Engineer: What surface of the target, coactosin-like protein, does this minibinder cover? These are the sequences.

Target: MSDASDPAILEAYNDVRNDKTDTDWLAVTYADDSKKKWKLVGKGTGGLEELKGILTEDFRGYGYLRVITGDELSKRAKFVFIRYIGEKVKFLDRATLGVHQADVEKVISEKSINIEASTHGELIYGDIEKRVKIAGGANYGVGK

Starting binder: SLLYKIFKKYYKDYSKDEQIYYVVEIFLDIMEEVIKENKKNGGSKEELEKILDDIEDSGTDLILQVLNQ

Modelled complex:
């Protein structure tokens, strides 16, 4: 069991979901070496490329990203939950993230898809947008 | 390893997912206690980081053995 109750996390989550804010990403990781509490690492308005600036080789944690999808006549905001496990992260931390994912999802609760990545090359905006469109178009209201 | 043999003696009847859960919980508790003892005894940050790194390596080794059983 881990603790994601720091108000900064929920506040950032609400900012990302609010279409009247420019905030389009947040990231969380463990607050300290005990790995029993989560903290907000950052939030911003610079999209996936700005989020990638936090996702280093030794980062382990979660990102949450607003993605705009749809055709020229209908644009919609969709939300992506990203588990990021940098290439230098030890396997105990990978297992620890898996055990604690539900605790984070209690706070960051609404999303269209989940993505796991270990490198920036796995996080391409166009590919993410396509995945979100497929999930929304094929499975409206089901989630995957 | 001796650690895996001891772990398996007590947790063999749990599912693999449950065994992974317990390894994580055990190692997090160990690391928390080491942090507390280092602070209580006035230990250096550098000594703490080295001890925690060794504990993390041991936990990684145990997780990998659970996954390969």
């Amino acid at each position: 069991m881990s603790d994601a109750s720091d108000p900064a996390i929920l506040e950032a989550y609400n900012d990302v979901r609010n279409d009247k804010t420019d905030t389009d990403w947040l990231a969380v990781t463990y607050a300290d070496d005990s790995k029993k509490k989560w903290k907000l690492v950052g939030k911003g308005t610079g999209g996936l490329e700005e989020l990638k600036g936090i996702l280093t080789e030794d980062f382990r944690g979660y990102g949450y990203l607003r993605v705009i999808t749809g055709d020229e006549l209908s644009k919609r905001a969709k939300f992506v939950f990203i588990r990021y496990i940098g290439e230098k992260v030890k396997f105990l931390d990978r297992a620890t993230l898996g055990v604690h994912q539900a605790d984070v999802e209690k706070v960051i609760s609404e999303k269209s898809i989940n993505i796991e990545a270990s490198t920036h090359g796995e996080l391409i905006y166009g590919d993410i947008e396509k995945r979100v469109k497929i999930a929304g178009g094929a499975n409206y209201g089901v989630g995957k | 390893s001796l650690l895996y043999k001891i772990f398996k003696k007590y947790y063999k009847d749990y599912s693999k997912d449950e065994q992974i859960y317990y390894v994580v919980e055990i190692f997090l508790d160990i690391m928390e206690e080491v942090i507390k003892e280092n602070k209580k005894n006035g230990g250096s940050k550098e000594e703490l980081e080295k001890i925690l790194d060794d504990i993390e390596d041991s936990g990684t080794d145990l997780i990998l053995q659970v996954l390969n059983q």

Analyst: It covers a helical stretch of the target that presents F91, L92, D93, A95, T96, V99 and H100, along with the loop residues M1, D33, S34, K35, K36 and K90. The binder meets this surface with its second and third helices. All the structures and binding changes here are a computer model's predictions, not measurements.

Engineer: What does E56M, in the binder's third helix, do?

Analyst: It makes a far poorer predicted binder. E56 forms a salt bridge with the target's K35 and rests against L92, though it also lies near the like charge of D93. With methionine, the model finds no reliable placement for the binder. The salt bridge probably matters more than any relief from that repulsion.

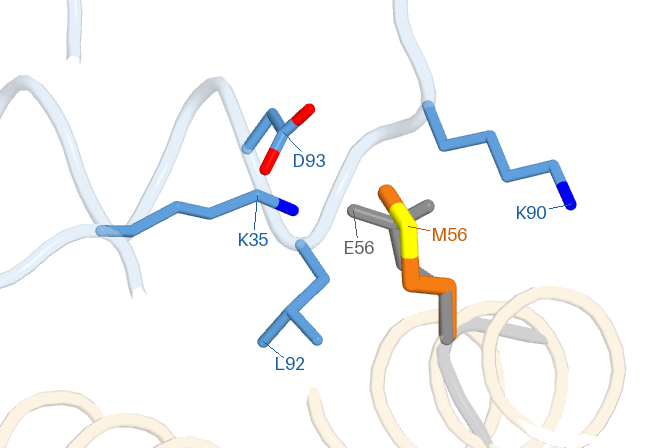
E56M, laid onto the earlier design's pose, with the old side chain in gray, the new one in orange and the target's K35, K90, L92 and D93 in blue. Here and below, any dashes link polar atoms that lie close in one sampled model; the text follows the consensus of the predictions, so the two can differ.

Engineer: And Y21L, in the second helix?

Analyst: Predicted binding is about the same, so the starting design stays. Tyrosine and leucine both lean on the target's V99, which suggests that this contact needs neither the ring nor its hydroxyl.

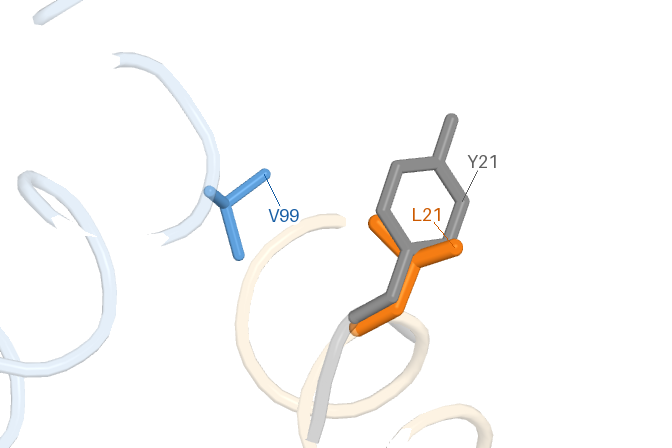
Y21L beside the target's V99.

Engineer: How does V24M fare, a turn along that helix?

Analyst: This mutant is predicted to bind far more weakly. V24 nestles among the target's A95, T96 and V99, whereas the methionine version has no dependable binding position. Both side chains are hydrophobic, so the likely problem is fitting a longer one where the helices lie close.

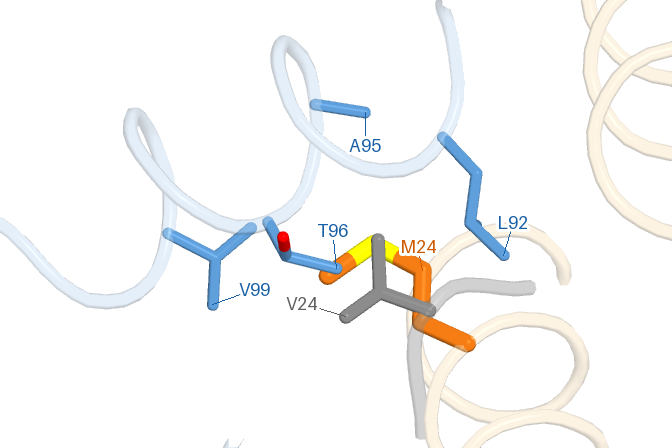
V24M with the target's L92, A95, T96 and V99.

Engineer: What about T60S, in the third helix?

Analyst: It is a far better predicted binder and becomes the best design so far. T60 touches the target's F91 and hydrogen-bonds to the backbone of L92. Serine keeps both interactions and also bonds to the backbone of F91. Nearby, the binder's I63 shifts from F91 to L92, and its L67 leaves F91. Removing threonine's methyl group may let the hydroxyl settle closer to the exposed backbone at the start of the target's helix.

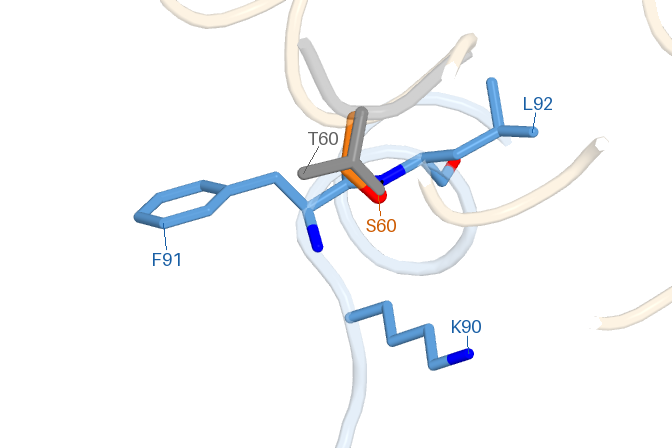
T60S with the target's K90, F91 and L92.

Engineer: With S60 carried forward, what does V23I do in the second helix?

Analyst: The mutant is a poorer predicted binder than the best design so far. Neither side chain has a lasting contact with the target. The binder's E25 does lose its hydrogen bond to the backbone of the target's M1, but the contacts offer no clear explanation.

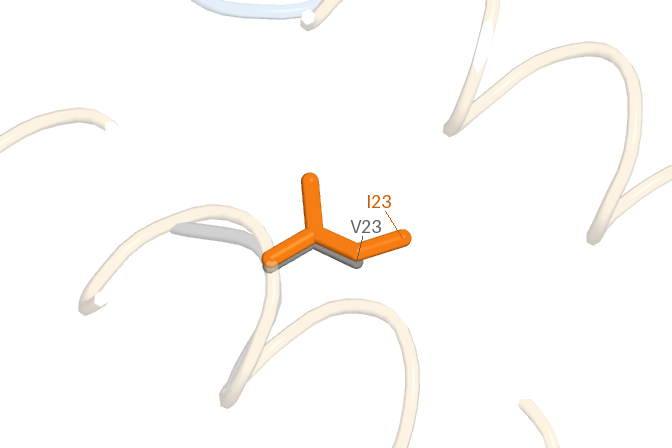
V23I, with no target residue near enough to draw.

Engineer: What happens with S60E?

Analyst: It is predicted to bind far more weakly. Glutamate still touches the target's F91, but the hydrogen bonds to the F91 and L92 backbone disappear. The binder's F27 also loses L92, and its I63 trades A95 for F91. A long, charged side chain seems ill suited to a spot where a small hydroxyl meets the backbone.

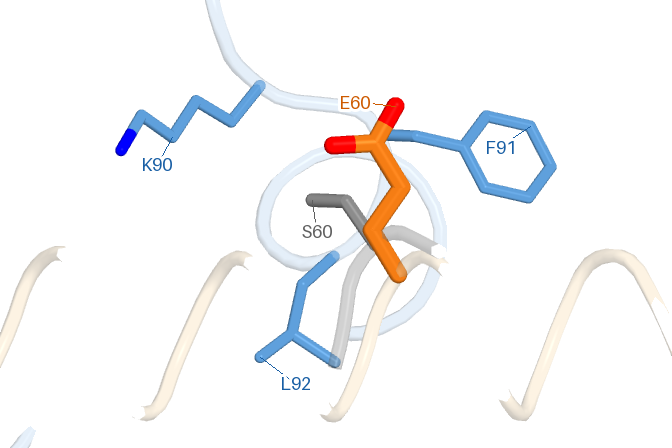
S60E with the target's K90, F91 and L92.

Engineer: And L28F, in the second helix?

Analyst: That gives a far poorer predicted binder. L28 lies against the target's K35 and T96, and with phenylalanine the model cannot settle on a convincing complex. The rigid ring may be too bulky for the space that leucine fills.

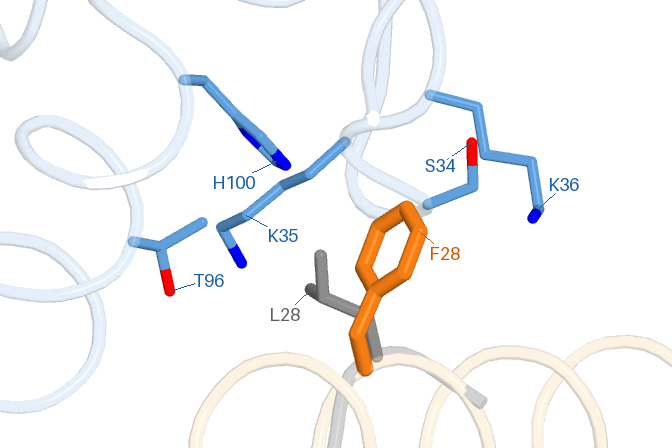
L28F with the target's S34, K35, K36, T96 and H100.

Engineer: How does I63Y compare, in the third helix?

Analyst: Predicted binding is essentially unchanged, and the swap is not kept. I63 touches the target's L92 and A95, while tyrosine touches F91 and A95. The binder's D53 also picks up a hydrogen bond to the target's K90 that involves backbone. There appears to be room for a ring here, but no benefit.

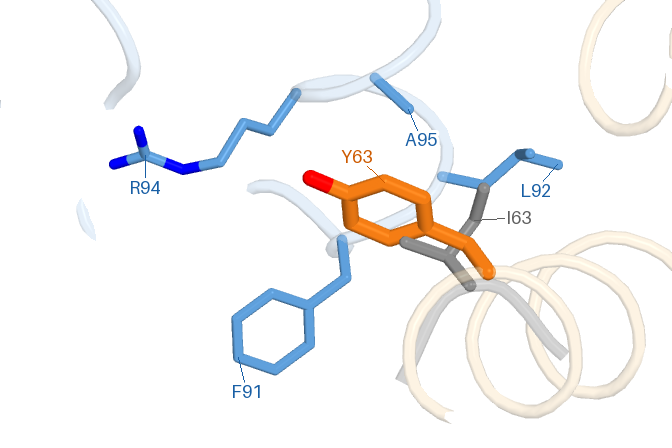
I63Y with the target's F91, L92, R94 and A95.

Engineer: What does L28R do?

Analyst: It is predicted to bind more weakly. Arginine hydrogen-bonds to the target's H100 and to the backbone of M1 and K35, and it lies along K35, K36 and H100. The binder's E56 gains contact with K90 and a bond to the D93 backbone. However, leucine's contact with T96 is gone, and a positive charge now sits near K36. The added polar contacts apparently do not make up for that.

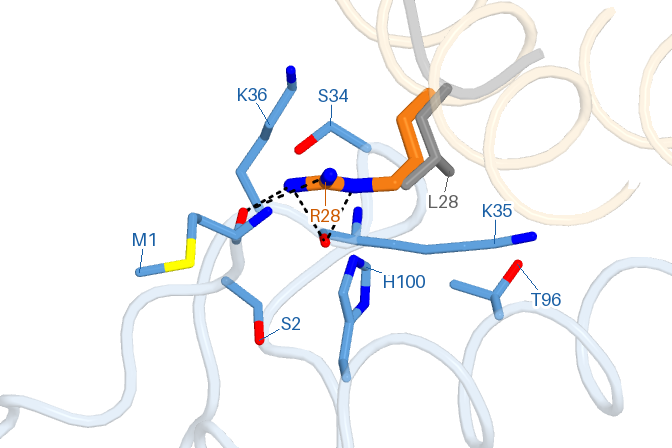
L28R with the target's M1, S2, S34, K35, K36, T96 and H100.

Engineer: And the opposite charge, L28D?

Analyst: This too is a poorer predicted binder. Aspartate hydrogen-bonds to the target's H100 but gives up leucine's contacts with K35 and T96. The binder's E32 loses its salt bridge with K36 and touches S34, while E56 gains the same contacts as in the arginine mutant. Since either charge does worse, the lost nonpolar fit is a plausible common cause.

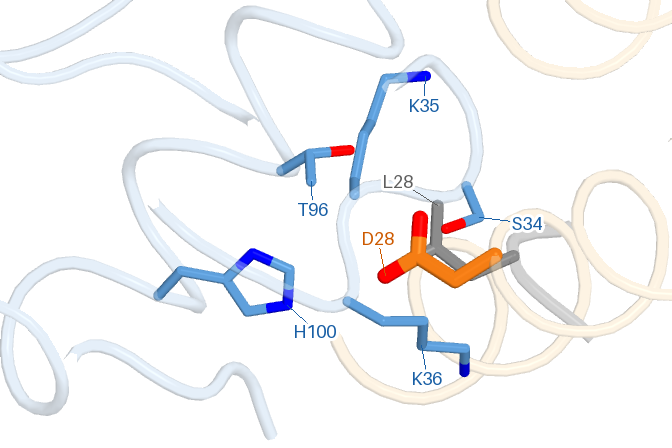
L28D with the target's S34, K35, K36, T96 and H100.

Engineer: What comes of I63V?

Analyst: It is predicted to bind about as tightly, so isoleucine stays. Valine reaches the same target residues, L92 and A95, and isoleucine's extra carbon seems to add little.

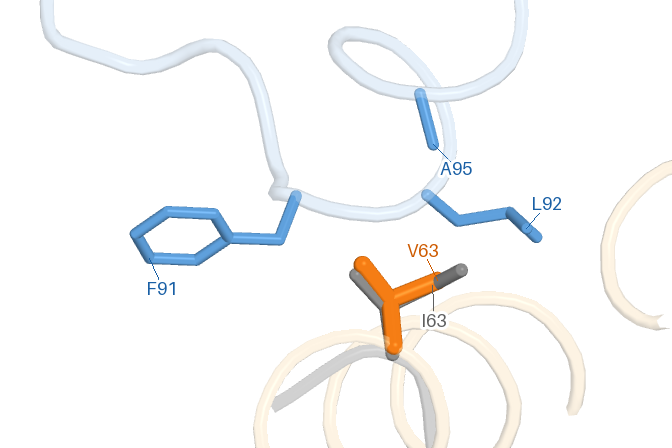
I63V with the target's F91, L92 and A95.

Engineer: What about M31R, in the second helix?

Analyst: It is predicted to bind more tightly, and T60S/M31R becomes the best design so far. Methionine only grazes the target's D33, K35 and L92. Arginine hydrogen-bonds to the D33 backbone and lies along K35, despite their like charges. Elsewhere on the binder, E56 gains contact with K90 and a bond to the D93 backbone, and I63 regains F91, while E25 loses its bond to M1 and D53 its salt bridge with K90. The gain plausibly comes from replacing a loosely engaged side chain with one that anchors to the loop.

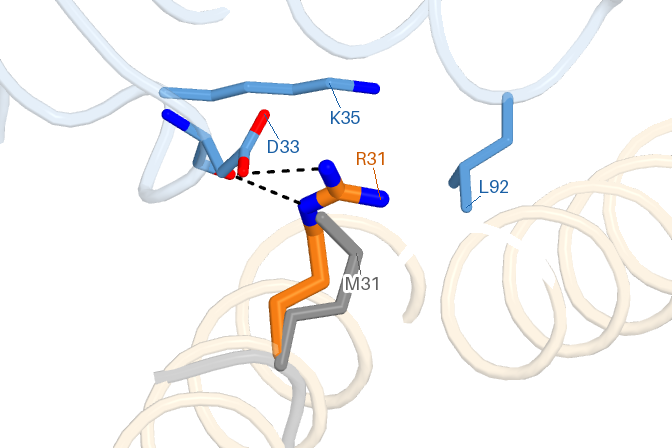
M31R with the target's D33, K35 and L92.

Engineer: On that design, what does K5N do in the first helix?

Analyst: Predicted binding hardly moves, and the swap is dropped. Neither lysine nor asparagine engages the target consistently from this position.

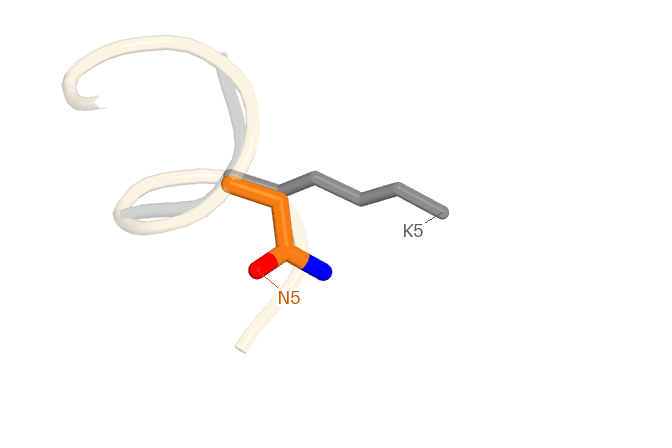
K5N, with no target residue within drawing range.

Engineer: And I63L?

Analyst: It is a comparable predicted binder, so I63 remains. Isoleucine now touches the target's F91, L92 and A95, while leucine touches only F91. As with tyrosine and valine, the exact fit here appears to matter little.

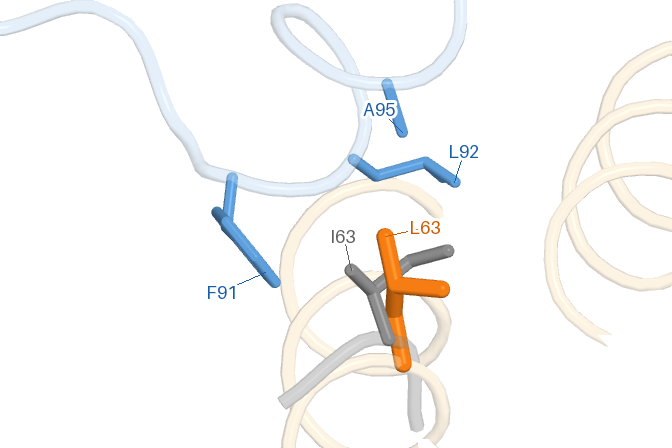
I63L with the target's F91, L92 and A95.

Engineer: How does L28E turn out?

Analyst: The mutant is predicted to bind more weakly. Glutamate rests against the target's K36 instead of K35 and T96. The binder's D29 loses its salt bridge with K36, and R31 touches S34 but loses its bond to the D33 backbone. Again, a charged side chain seems unable to reproduce leucine's fit.

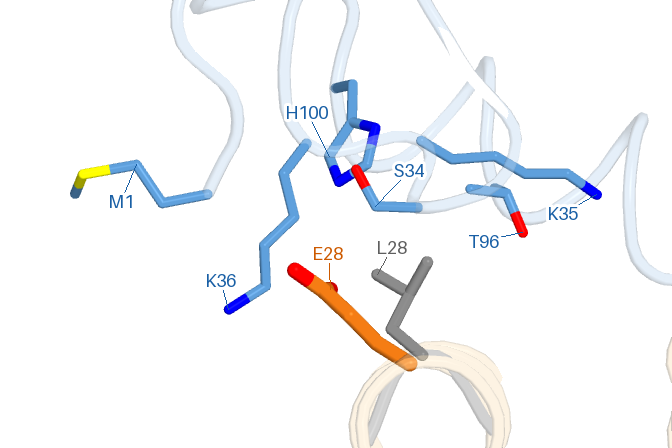
L28E with the target's M1, S34, K35, K36, T96 and H100.

Engineer: What about N68S, near the end of the third helix?

Analyst: There is no real change in predicted binding, and it is not carried forward. Neither asparagine nor serine makes a persistent contact with the target.

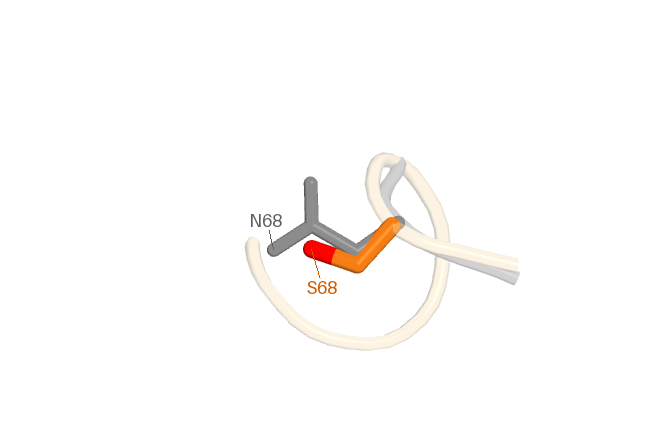
N68S, with no target residue close enough to show.

Engineer: Which design comes out best overall?

Analyst: T60S/M31R, a far better predicted binder than the start, with a confidently modelled interface.

Its sequence is: SLLYKIFKKYYKDYSKDEQIYYVVEIFLDIREEVIKENKKNGGSKEELEKILDDIEDSGSDLILQVLNQ

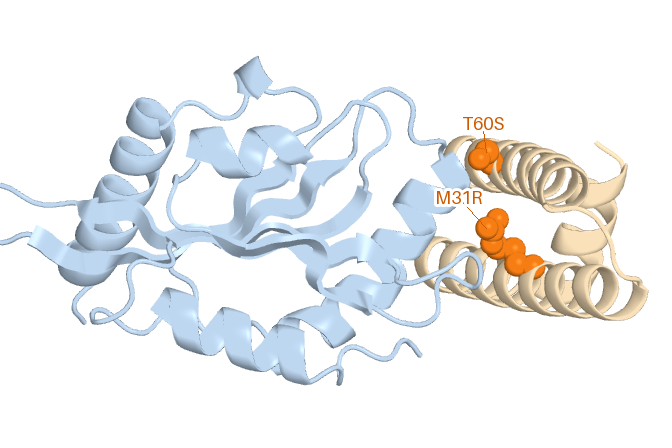
The whole final complex, with the target in pale blue, the binder in pale orange and the changed side chains, R31 and S60, as orange spheres.

Engineer: So what does this target want from a binder?

Analyst: Against the target's helix, the predictions favor a small hydroxyl at binder position 60, with serine bonding to the F91 and L92 backbone. They favor compact valine at 24, among A95, T96 and V99, and leucine at 28, against K35 and T96. At the loop, they favor arginine at 31, reaching the D33 backbone, and glutamate at 56, paired with K35.

The binder's D29 and E32 also pair with the target's K36, and its D57 with K90, while F27, I35, L52 and L64 add nonpolar contact, though none of these is swapped here. Positions 21 and 63 tolerate the other hydrophobic side chains tried.

The predictions disfavor methionine at 24 or 56, a ring or a charge at 28, glutamate at 60 and, for unclear reasons, isoleucine at 23. Extra hydrogen bonds look most useful where they displace no well-fitted nonpolar side chain.